Researcher: The target is a bacterial DUF7716 domain-containing protein: MNSANFKHKIYLIEDFIQLVKQKIERSEKYDPTFFYAIYTKEDSLFLGQKILISNTVSVSDDDSEIYPEDVIAHRFSYSCSDENIQDVIDLAIQQKPNATDGELVHALNHYLEKDNFLDLN

The starting antibody Fv, numbered sequentially along each chain, is: VH: QVQLQQSGAELVKPGASVKLSCTPSGFPLYGRIIQWVKQRPEQGLEWIGRIVPRYGDLKYDPKFQGKATITADTSSNTAYLQLSSLTSEDTAVYYCASTLRSGYPGGFFFYWGQGTTVTVSS VL: DIEMTQSPSSLGVSVGEKVTMSCKSSQNLFHELKGKNRLAWYQQKPGQSPKLLIYWASTRYSGVPDRFTGTGSGTDFTLTISSVKAEDLAVYYCQQAYKVRATFGAGTKLELK

Predicted complex (target, then binder):
């Protein structure tokens, strides 16, 4: 899967987590076209939640935040970065290879709220 | 707990340069926005700029362009603030600060380093 | 540029008093996509770095005592300490996060009488 195919789409969070587990939404080499952010309509993450995967937030010359057009059009707000979900999922699977989607969403939500990694064992 | 360890105090001469460091503990540098703040003696807080190490994204307050250079080194997990052409006006405490990971683009300063005092004297 | 104006510049108080301090911004800080005001309050005790107290105008940061309350919206914000303790001697700063370029108010210094 190349970078264009996974961005600008709405997923169920568990479906996107499968892409992250397979590492097909990221590049082995430095490639900014693979950079993304996760956008939500809720303050916390939960199984079955719809999320928008889109470009990162950029900054204008007057210091204003520039959100991707699809984020604005669907009225999503920033949740976390590609690195956040990649780090959490990679560590969680290393700790517990058979972690359920519910456990993975819980680990991600914990990380974003507590600023540390949940121990799944 | 997340902590930001800053380098020690600097006593420097006018015209010199200094490079200050900020090393987070308990998290990788990439997952954060690292910001720098200046506080002159008995004065308030001035935002200098910030870096998003994951993307290499930089922003400076215009007052500090040409004065300040913000960098990050992922291999040492350390962010840097370099100040050039020092004058007495640069005598201050310099703080690094960090957002929560979920706080971007939120721009709030959740964690602060202990500060580095820079004294510019002839 | 978003200017942040704090008042008063200093306040003398006794332990147990209720205190309020004001922060006004030159622009509306309400962010429609997030549905929250991009305003924070920090406490800086003598010789220490600042510490976050309140973010999104009214949300207490973890570990902050509930005697600290942030209120307000738009351009007018207030920090209230319901019953001042001796340990609350500090300068209090507000900060806007509506734009990436952060700006801070000049601070309100809380002093014990």
């Amino acid at each position: 899967m190349n970078s264009a195919n996974f961005k600008h789409k709405i997923y169920l969070i568990e479906d996107f987590i499968q892409l992250v587990k397979q590492k097909i939404e990221r590049s082995e080499k430095y490639d900014p076209t693979f950079f993304y952010a996760i956008y939500t309509k809720e303050d916390s993450l939960f199984l079955g939640q719809k999320i928008l995967i889109s470009n990162t937030v950029s900054v204008s010359d007057d210091d204003s935040e520039i959100y991707p057009e699809d984020v604005i059009a669907h009225r999503f707000s920033y949740s976390c970065s590609d690195e956040n979900i990649q780090d959490v999922i990679d560590l969680a699977i290393q700790q517990k290879p058979n972690a359920t989607d519910g456990e993975l969403v819980h680990a991600l939500n914990h990380y974003l709220e507590k600023d540390n990694f949940l121990d799944l064992n | 707990q997340v902590q930001l360890q800053q380098s020690g105090a600097e006593l420097v001469k006018p015209g010199a340069s200094v490079k200050l460091s900020c090393t987070p503990s308990g998290f990788p540098l990439y997952g954060r926005i690292i910001q720098w703040v200046k506080q002159r003696p008995e004065q308030g807080l001035e935002w200098i700029g910030r870096i998003v190490p994951r993307y290499g994204d930089l922003k400076y307050d215009p007052k500090f362009q040409g004065k300040a250079t913000i960098t990050a080194d992922t291999s040492s997990n350390t962010a840097y603030l370099q100040l050039s052409s020092l004058t007495s006006e640069d005598t201050a405490v310099y703080y690094c600060a960090s957002t929560l990971r979920s706080g971007y683009p939120g721009g709030f300063f959740f964690y602060w380093g202990q500060g580095t005092t820079v004294t510019v004297s002839s | 540029d978003i200017e942040m104006t704090q008042s008063p510049s200093s306040l003398g108080v006794s332990v147990g008093e209720k205190v309020t301090m004001s922060c006004k911004s030159s622009q509306n800080l309400f962010h429609e996509l997030k549905g929250k005001n991009r305003l924070a309050w920090y406490q800086q005790k003598p010789g220490q770095s600042p510490k976050l107290l309140i973010y999104w105008a009214s949300t207490r940061y973890s570990g902050v005592p509930d005697r600290f309350t942030g209120t307000g919206s738009g351009t007018d914000f207030t920090l209230t300490i319901s019953s001042v303790k001796a340990e609350d001697l500090a300068v209090y700063y507000c900060q806007q996060a509506y734009k990436v370029r952060a700006t801070f108010g000049a601070g309100t210094k809380l002093e014990l009488k």

Modeller: All structures and outcomes here are computed predictions, with no affinity measurements behind them.

Researcher: What does heavy p.Arg54Leu do? This CDR-H2 arginine forms a salt bridge with target Asp82 and rests against Phe35 and Glu83.

Modeller: The predicted effect is strongly negative, and the mutant cannot be placed reliably on the target. Leucine keeps some hydrophobic bulk, but this acidic patch probably needs the positive charge.

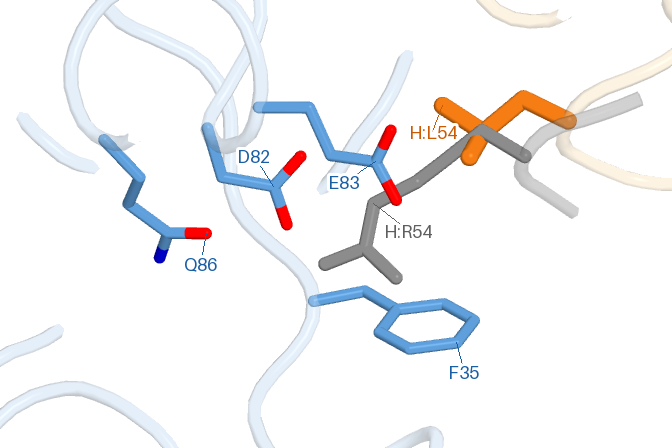
Heavy p.Arg54Leu near target Phe35, Asp82 and Glu83, with the old side chain gray, the new one orange and target residues blue. In every panel, a dashed line is a polar contact in that particular model; the text goes by what most predictions agree on, which may be fewer bonds.

Researcher: Next door is heavy p.Tyr55Val. The tyrosine touches target Phe35 and Thr56 and hydrogen-bonds to Asp82.

Modeller: It ranks about level with the start, which remains the running best. Valine keeps only the Phe35 contact, while heavy Arg54 gains a salt bridge to target Glu83. The ring and hydroxyl appear dispensable.

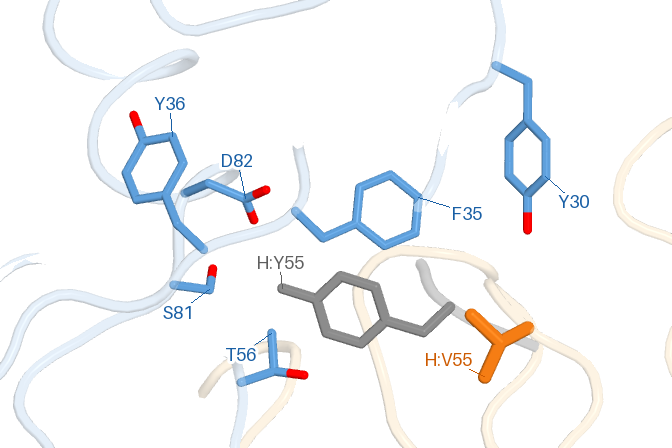
Heavy p.Tyr55Val beside target Phe35, Thr56 and Asp82.

Researcher: And heavy p.Gly106Arg, in CDR-H3, where glycine makes no lasting target contact?

Modeller: That mutant ranks far worse, and its binding position is uncertain. Contacts offer no explanation, though the loop may need glycine's flexibility or lack room for arginine.

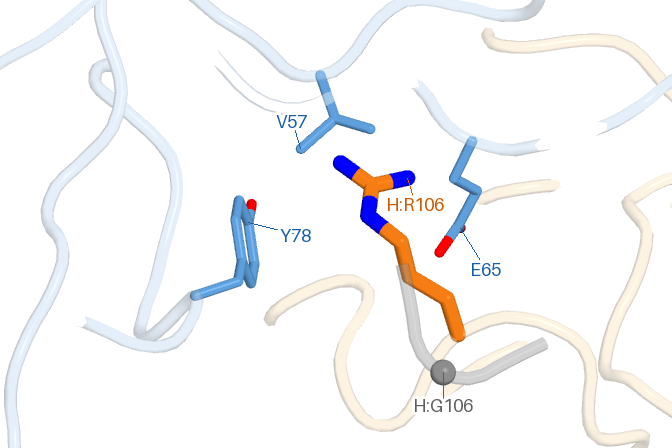
Heavy p.Gly106Arg with target Val57, Glu65 and Tyr78.

Researcher: In the same loop, heavy p.Arg101Tyr replaces an arginine that lies against target Tyr111 and hydrogen-bonds to it.

Modeller: The predicted effect is roughly neutral, so the start stays. Tyrosine still touches target Tyr111, hydrogen-bonds to Asp87, and uses its backbone to bond with Asn84 and Asp115. Positive charge seems optional here.

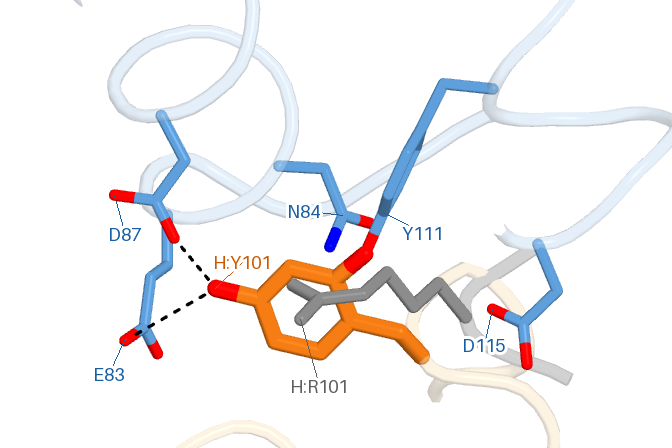
Heavy p.Arg101Tyr among target Asn84, Asp87, Tyr111 and Asp115.

Researcher: What about light p.Lys36Arg? This CDR-L1 lysine forms a salt bridge with target Asp43.

Modeller: It ranks worse. Arginine keeps the bridge, while heavy Pro105 loses touch with target Glu65 and the heavy Gly31 backbone gains a bond to Glu83. The bulkier group may shift the fit, but the contacts give no clear cause.

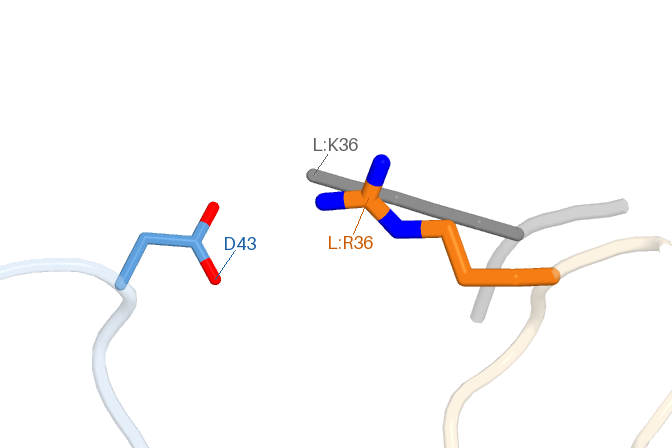
Light p.Lys36Arg facing target Asp43.

Researcher: Heavy p.Lys59Arg is the same substitution in CDR-H2. The lysine touches target Val59 and pairs with Asp63.

Modeller: The predicted effect is positive, making this the running best. Arginine still touches target Val59 and trades the salt bridge for hydrogen bonds to the backbone of Val59 and Ser60. Its broad guanidinium group plausibly suits those exposed carbonyls.

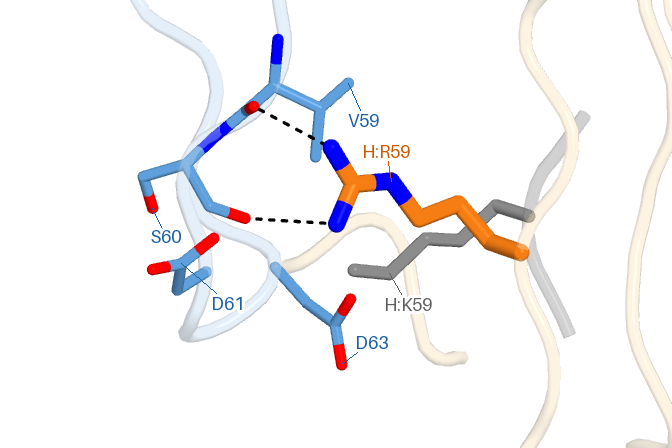
Heavy p.Lys59Arg alongside target Val59, Ser60 and Asp63.

Researcher: Then what does heavy p.Arg59Thr do, replacing the arginine that grips target Val59 and Ser60?

Modeller: It ranks much worse than the running best. Threonine only grazes target Asp63 and is probably too short to reach the strand at Val59.

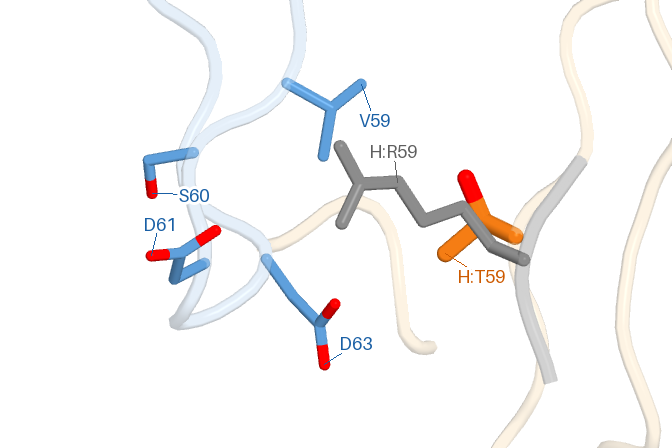
Heavy p.Arg59Thr with target Val59, Ser60 and Asp63.

Researcher: Heavy p.Arg54Phe puts a ring where arginine meets target Phe35 and pairs with Asp82. How does it fare?

Modeller: Its predicted effect is large and negative. Phenylalanine sits against target Phe35 and Glu83, but the salt bridge is gone. As with leucine, hydrophobic surface apparently cannot replace the charge.

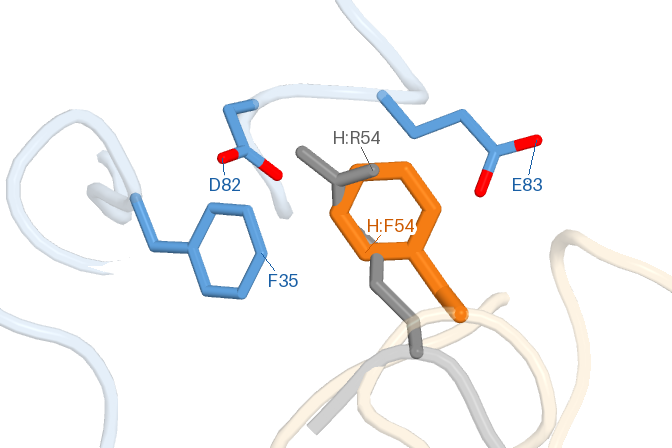
Heavy p.Arg54Phe near target Phe35, Asp82 and Glu83.

Researcher: Heavy p.Tyr55Phe removes the hydroxyl from a residue that touches target Phe35 and Thr56 and bonds to Asp82.

Modeller: The ranking hardly moves, and tyrosine stays. Like valine, phenylalanine retains just the Phe35 contact, again suggesting that the hydrogen bond contributes little.

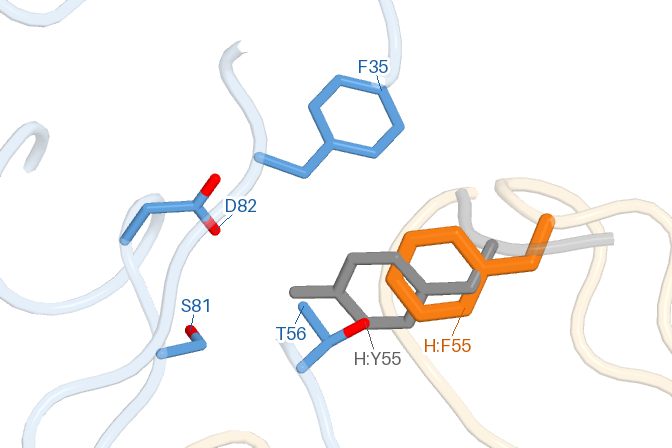
Heavy p.Tyr55Phe beside target Phe35, Thr56 and Asp82.

Researcher: What of heavy p.Ile33Pro, in CDR-H1? The isoleucine has no persistent contact with the target.

Modeller: This mutant ranks better and becomes the running best. Proline makes no lasting contact either, and heavy Tyr55 loses its bond to target Asp82, so contacts don't explain the gain. Proline might steady the loop by restricting its backbone.

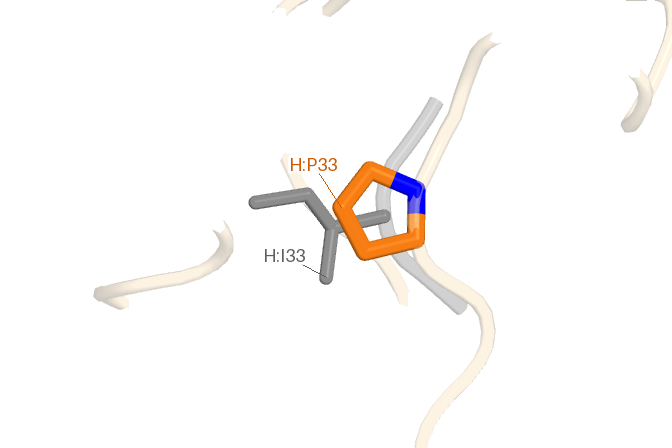
Heavy p.Ile33Pro, with no target residue close enough to draw.

Researcher: Now take heavy p.Tyr55Asn, p.Arg59Lys, p.Gly103Asp and p.Tyr104Trp together. Tyr55 touches target Phe35, and Arg59 holds the target's Val59 and Ser60, now with a bridge to Asp63. In CDR-H3, Gly103 brushes target Tyr78 and Ser81, and Tyr104 skims target Val57, Val59 and Tyr78.

Modeller: Together they rank far worse. Asparagine loses target Phe35, and aspartate finds no partner. Lysine keeps most of arginine's contacts, and tryptophan settles against target Val57 and Tyr78. Light Lys99 also lets go of target Asp62. Losing the hydrophobic contact or adding an acid near an acidic surface could hurt, but no change is isolated.

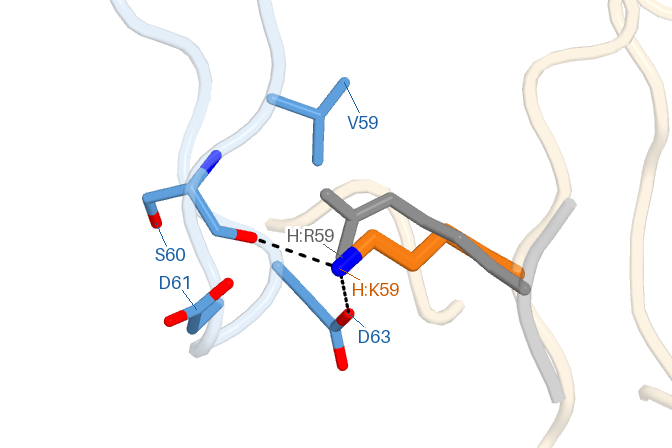
Heavy p.Arg59Lys with target Val59, Ser60 and Asp63.

Researcher: Another mutant combines heavy p.Arg59Gln, p.Arg101Lys and p.Ser102Gly with light p.His31Asp. Arg59 engages target Val59, Ser60 and Asp63, and Arg101 now touches target Leu112 and bonds to its backbone. Ser102 hydrogen-bonds to target Ser81 and Asn84, and light His31, in CDR-L1, leans on target Tyr67.

Modeller: The predicted effect is positive, and the whole set enters the running best. Glutamine keeps only target Val59, and aspartate scarcely reaches target Tyr67. The heavy Lys101 backbone bonds to target Asn84 and Asp115, and the Gly102 backbone to Asp115. Heavy Tyr104 gains a hydrogen bond to target Glu65, and light Arg101 a salt bridge to target Asp63. CDR-H3 may sit more snugly, though the credit belongs to the group.

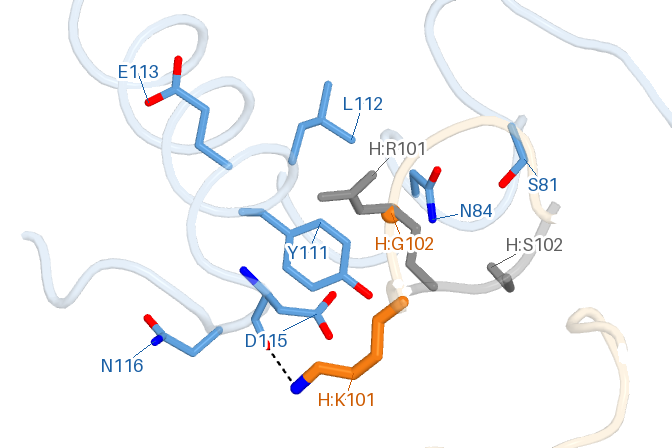
Heavy p.Arg101Lys and p.Ser102Gly near target Ser81, Asn84, Leu112 and Asp115.

Researcher: How about heavy p.Lys101Pro with light p.Phe30Leu, p.Arg38Ser and p.Lys99Arg? Lys101 bonds to target Asn84 and Asp115. In CDR-L1, Phe30 has no regular partner, while Arg38 pairs with target Glu65 and bonds to Tyr67. Lys99, in CDR-L3, bridges to target Asp62 and touches Asp63.

Modeller: The combination ranks much worse. Proline, which lacks a backbone NH, touches target Tyr111, Leu112 and Asp115 without hydrogen bonding. Leucine and serine make no stable contacts, and the new arginine turns to target Ser64. The lost salt bridges and backbone bonds are all plausible causes.

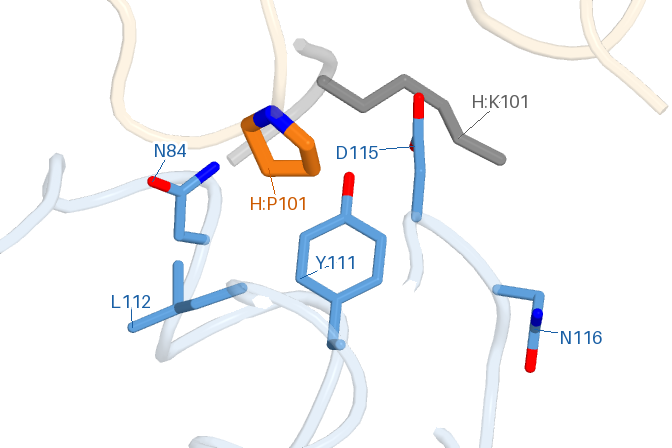
Heavy p.Lys101Pro among target Asn84, Tyr111, Leu112 and Asp115.

Researcher: And heavy p.Lys101His alone, replacing the lysine that bonds to target Asn84 and Asp115?

Modeller: The predicted effect is about neutral, and lysine is retained. Histidine touches target Leu112 and bonds to its backbone, while heavy Arg32 bridges to target Asp115. The position seems to accept several arrangements.

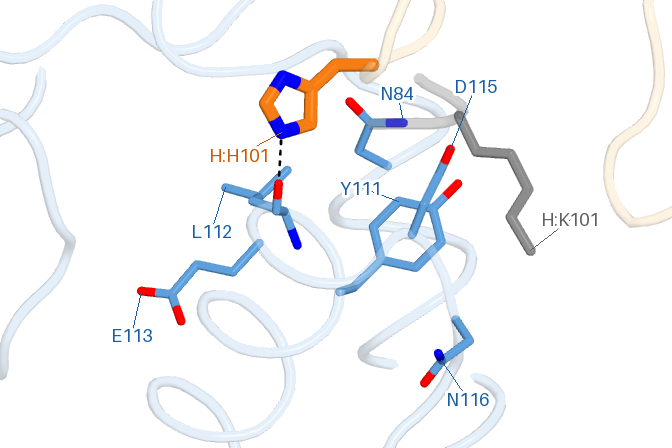
Heavy p.Lys101His with target Asn84, Leu112 and Asp115.

Researcher: Consider heavy p.Arg50Pro and p.Gly102Pro with light p.Glu32Asp and p.Lys36Ser. Arg50, in CDR-H2, grazes target Val59, and the Gly102 backbone bonds to target Asp115. Glu32, in CDR-L1, brushes target Arg75, and Lys36 pairs with target Asp43.

Modeller: Here the predicted effect is strongly negative. Heavy Pro50 and light Ser36 have no lasting contacts, and light Asp32 still only brushes target Arg75. Heavy Pro102 bonds through its backbone to target Tyr78, and heavy Lys101 moves from target Asp115 to Tyr78. A displaced CDR-H3, the missing Asp43 bridge or backbone strain at heavy 50 could each contribute.

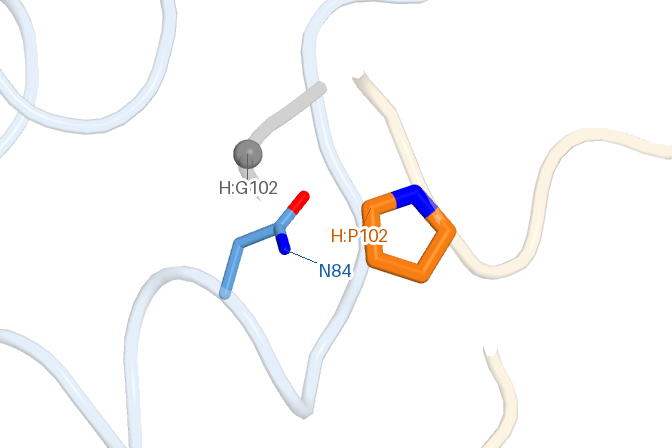
Heavy p.Gly102Pro near target Asn84, with the old binder laid onto the new pose.

Researcher: What does heavy p.Arg54His do? The arginine now bridges to both target Asp82 and Glu83 while touching Phe35.

Modeller: It ranks far worse, despite new polar contacts from heavy Gly31, Arg32 and Tyr55. Histidine keeps only target Phe35. Being shorter and mostly uncharged, it probably cannot satisfy the acids, which fits the leucine and phenylalanine results.

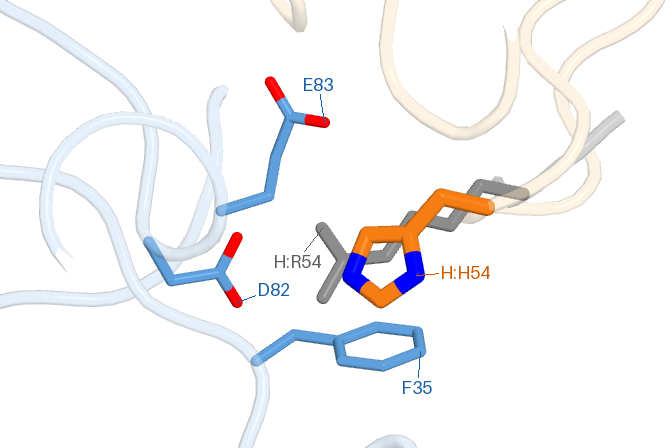
Heavy p.Arg54His near target Phe35, Asp82 and Glu83.

Researcher: What about heavy p.Tyr55Met, p.Gly102Asn and p.Tyr104Trp with light p.Arg101Glu? Tyr55 touches target Phe35 and Thr56, and Gly102 bonds to target Asp115. Tyr104 lies against target Tyr78 and bonds to Glu65. Light Arg101, in CDR-L3, pairs with target Asp63.

Modeller: This mutant ranks worse. Methionine and tryptophan preserve the old contacts, while asparagine's backbone bonds to target Tyr78 and Ser81 instead of Asp115. Glutamate puts a negative charge beside target Asp63, and light Lys99 loses its bond to the backbone of target Asp62. Repulsion is a likely contributor, but it is not tested alone.

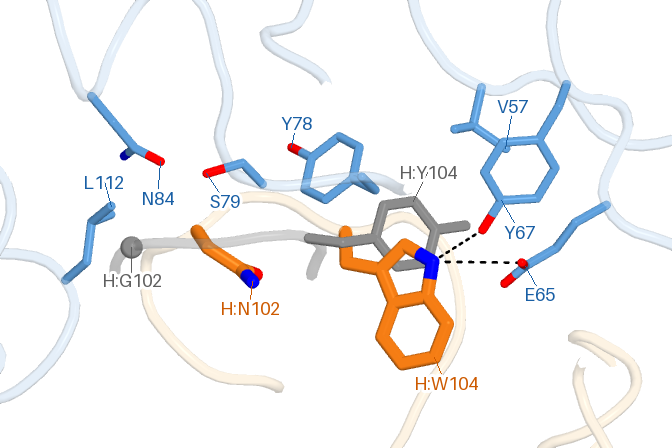
Heavy p.Tyr104Trp and p.Gly102Asn among target Glu65, Tyr78 and Asn84.

Researcher: Which design comes out best overall?

Modeller: The one carrying heavy p.Ile33Pro, p.Lys59Gln, p.Arg101Lys and p.Ser102Gly with light p.His31Asp. It ranks far better than the start, and its interface is predicted with confidence.

Its sequence is: VH: QVQLQQSGAELVKPGASVKLSCTPSGFPLYGRPIQWVKQRPEQGLEWIGRIVPRYGDLQYDPKFQGKATITADTSSNTAYLQLSSLTSEDTAVYYCASTLKGGYPGGFFFYWGQGTTVTVSS VL: DIEMTQSPSSLGVSVGEKVTMSCKSSQNLFDELKGKNRLAWYQQKPGQSPKLLIYWASTRYSGVPDRFTGTGSGTDFTLTISSVKAEDLAVYYCQQAYKVRATFGAGTKLELK

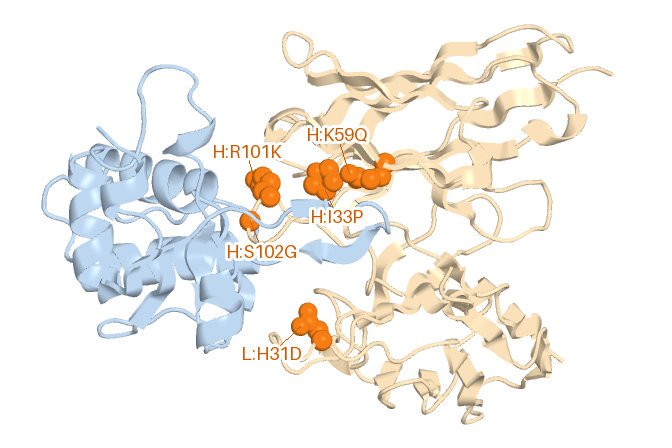
The final complex, with the target pale blue, the binder pale orange and side chains that differ from the start as orange spheres.

Researcher: So what does this target want from a binder?

Modeller: The predictions favor positive charges facing its acidic residues. The clearest case is heavy Arg54, against target Asp82, Glu83 and Phe35. Light Lys36, Arg38, Lys99 and Arg101 meet target Asp43, Glu65, Asp62 and Asp63 respectively, although their charges are removed only in combined mutants.

Heavy 55 seems to need just a hydrophobic contact with target Phe35. Heavy 59 favors a side chain long enough to reach target Val59, such as arginine or, within the final combination, glutamine. In CDR-H3, heavy 101 tolerates varied side chains. The best design uses backbone bonds from heavy 101 to 103 to target Asn84 and Asp115, with heavy Tyr104 against target Glu65 and Tyr78. Proline is favored at heavy 33, away from the target.

The predictions argue against replacing heavy Arg54, shortening heavy 59 to threonine, or putting arginine at heavy 106 or light 36. More tentatively, they discourage proline at heavy 101 or 102 and an acid facing target Asp63.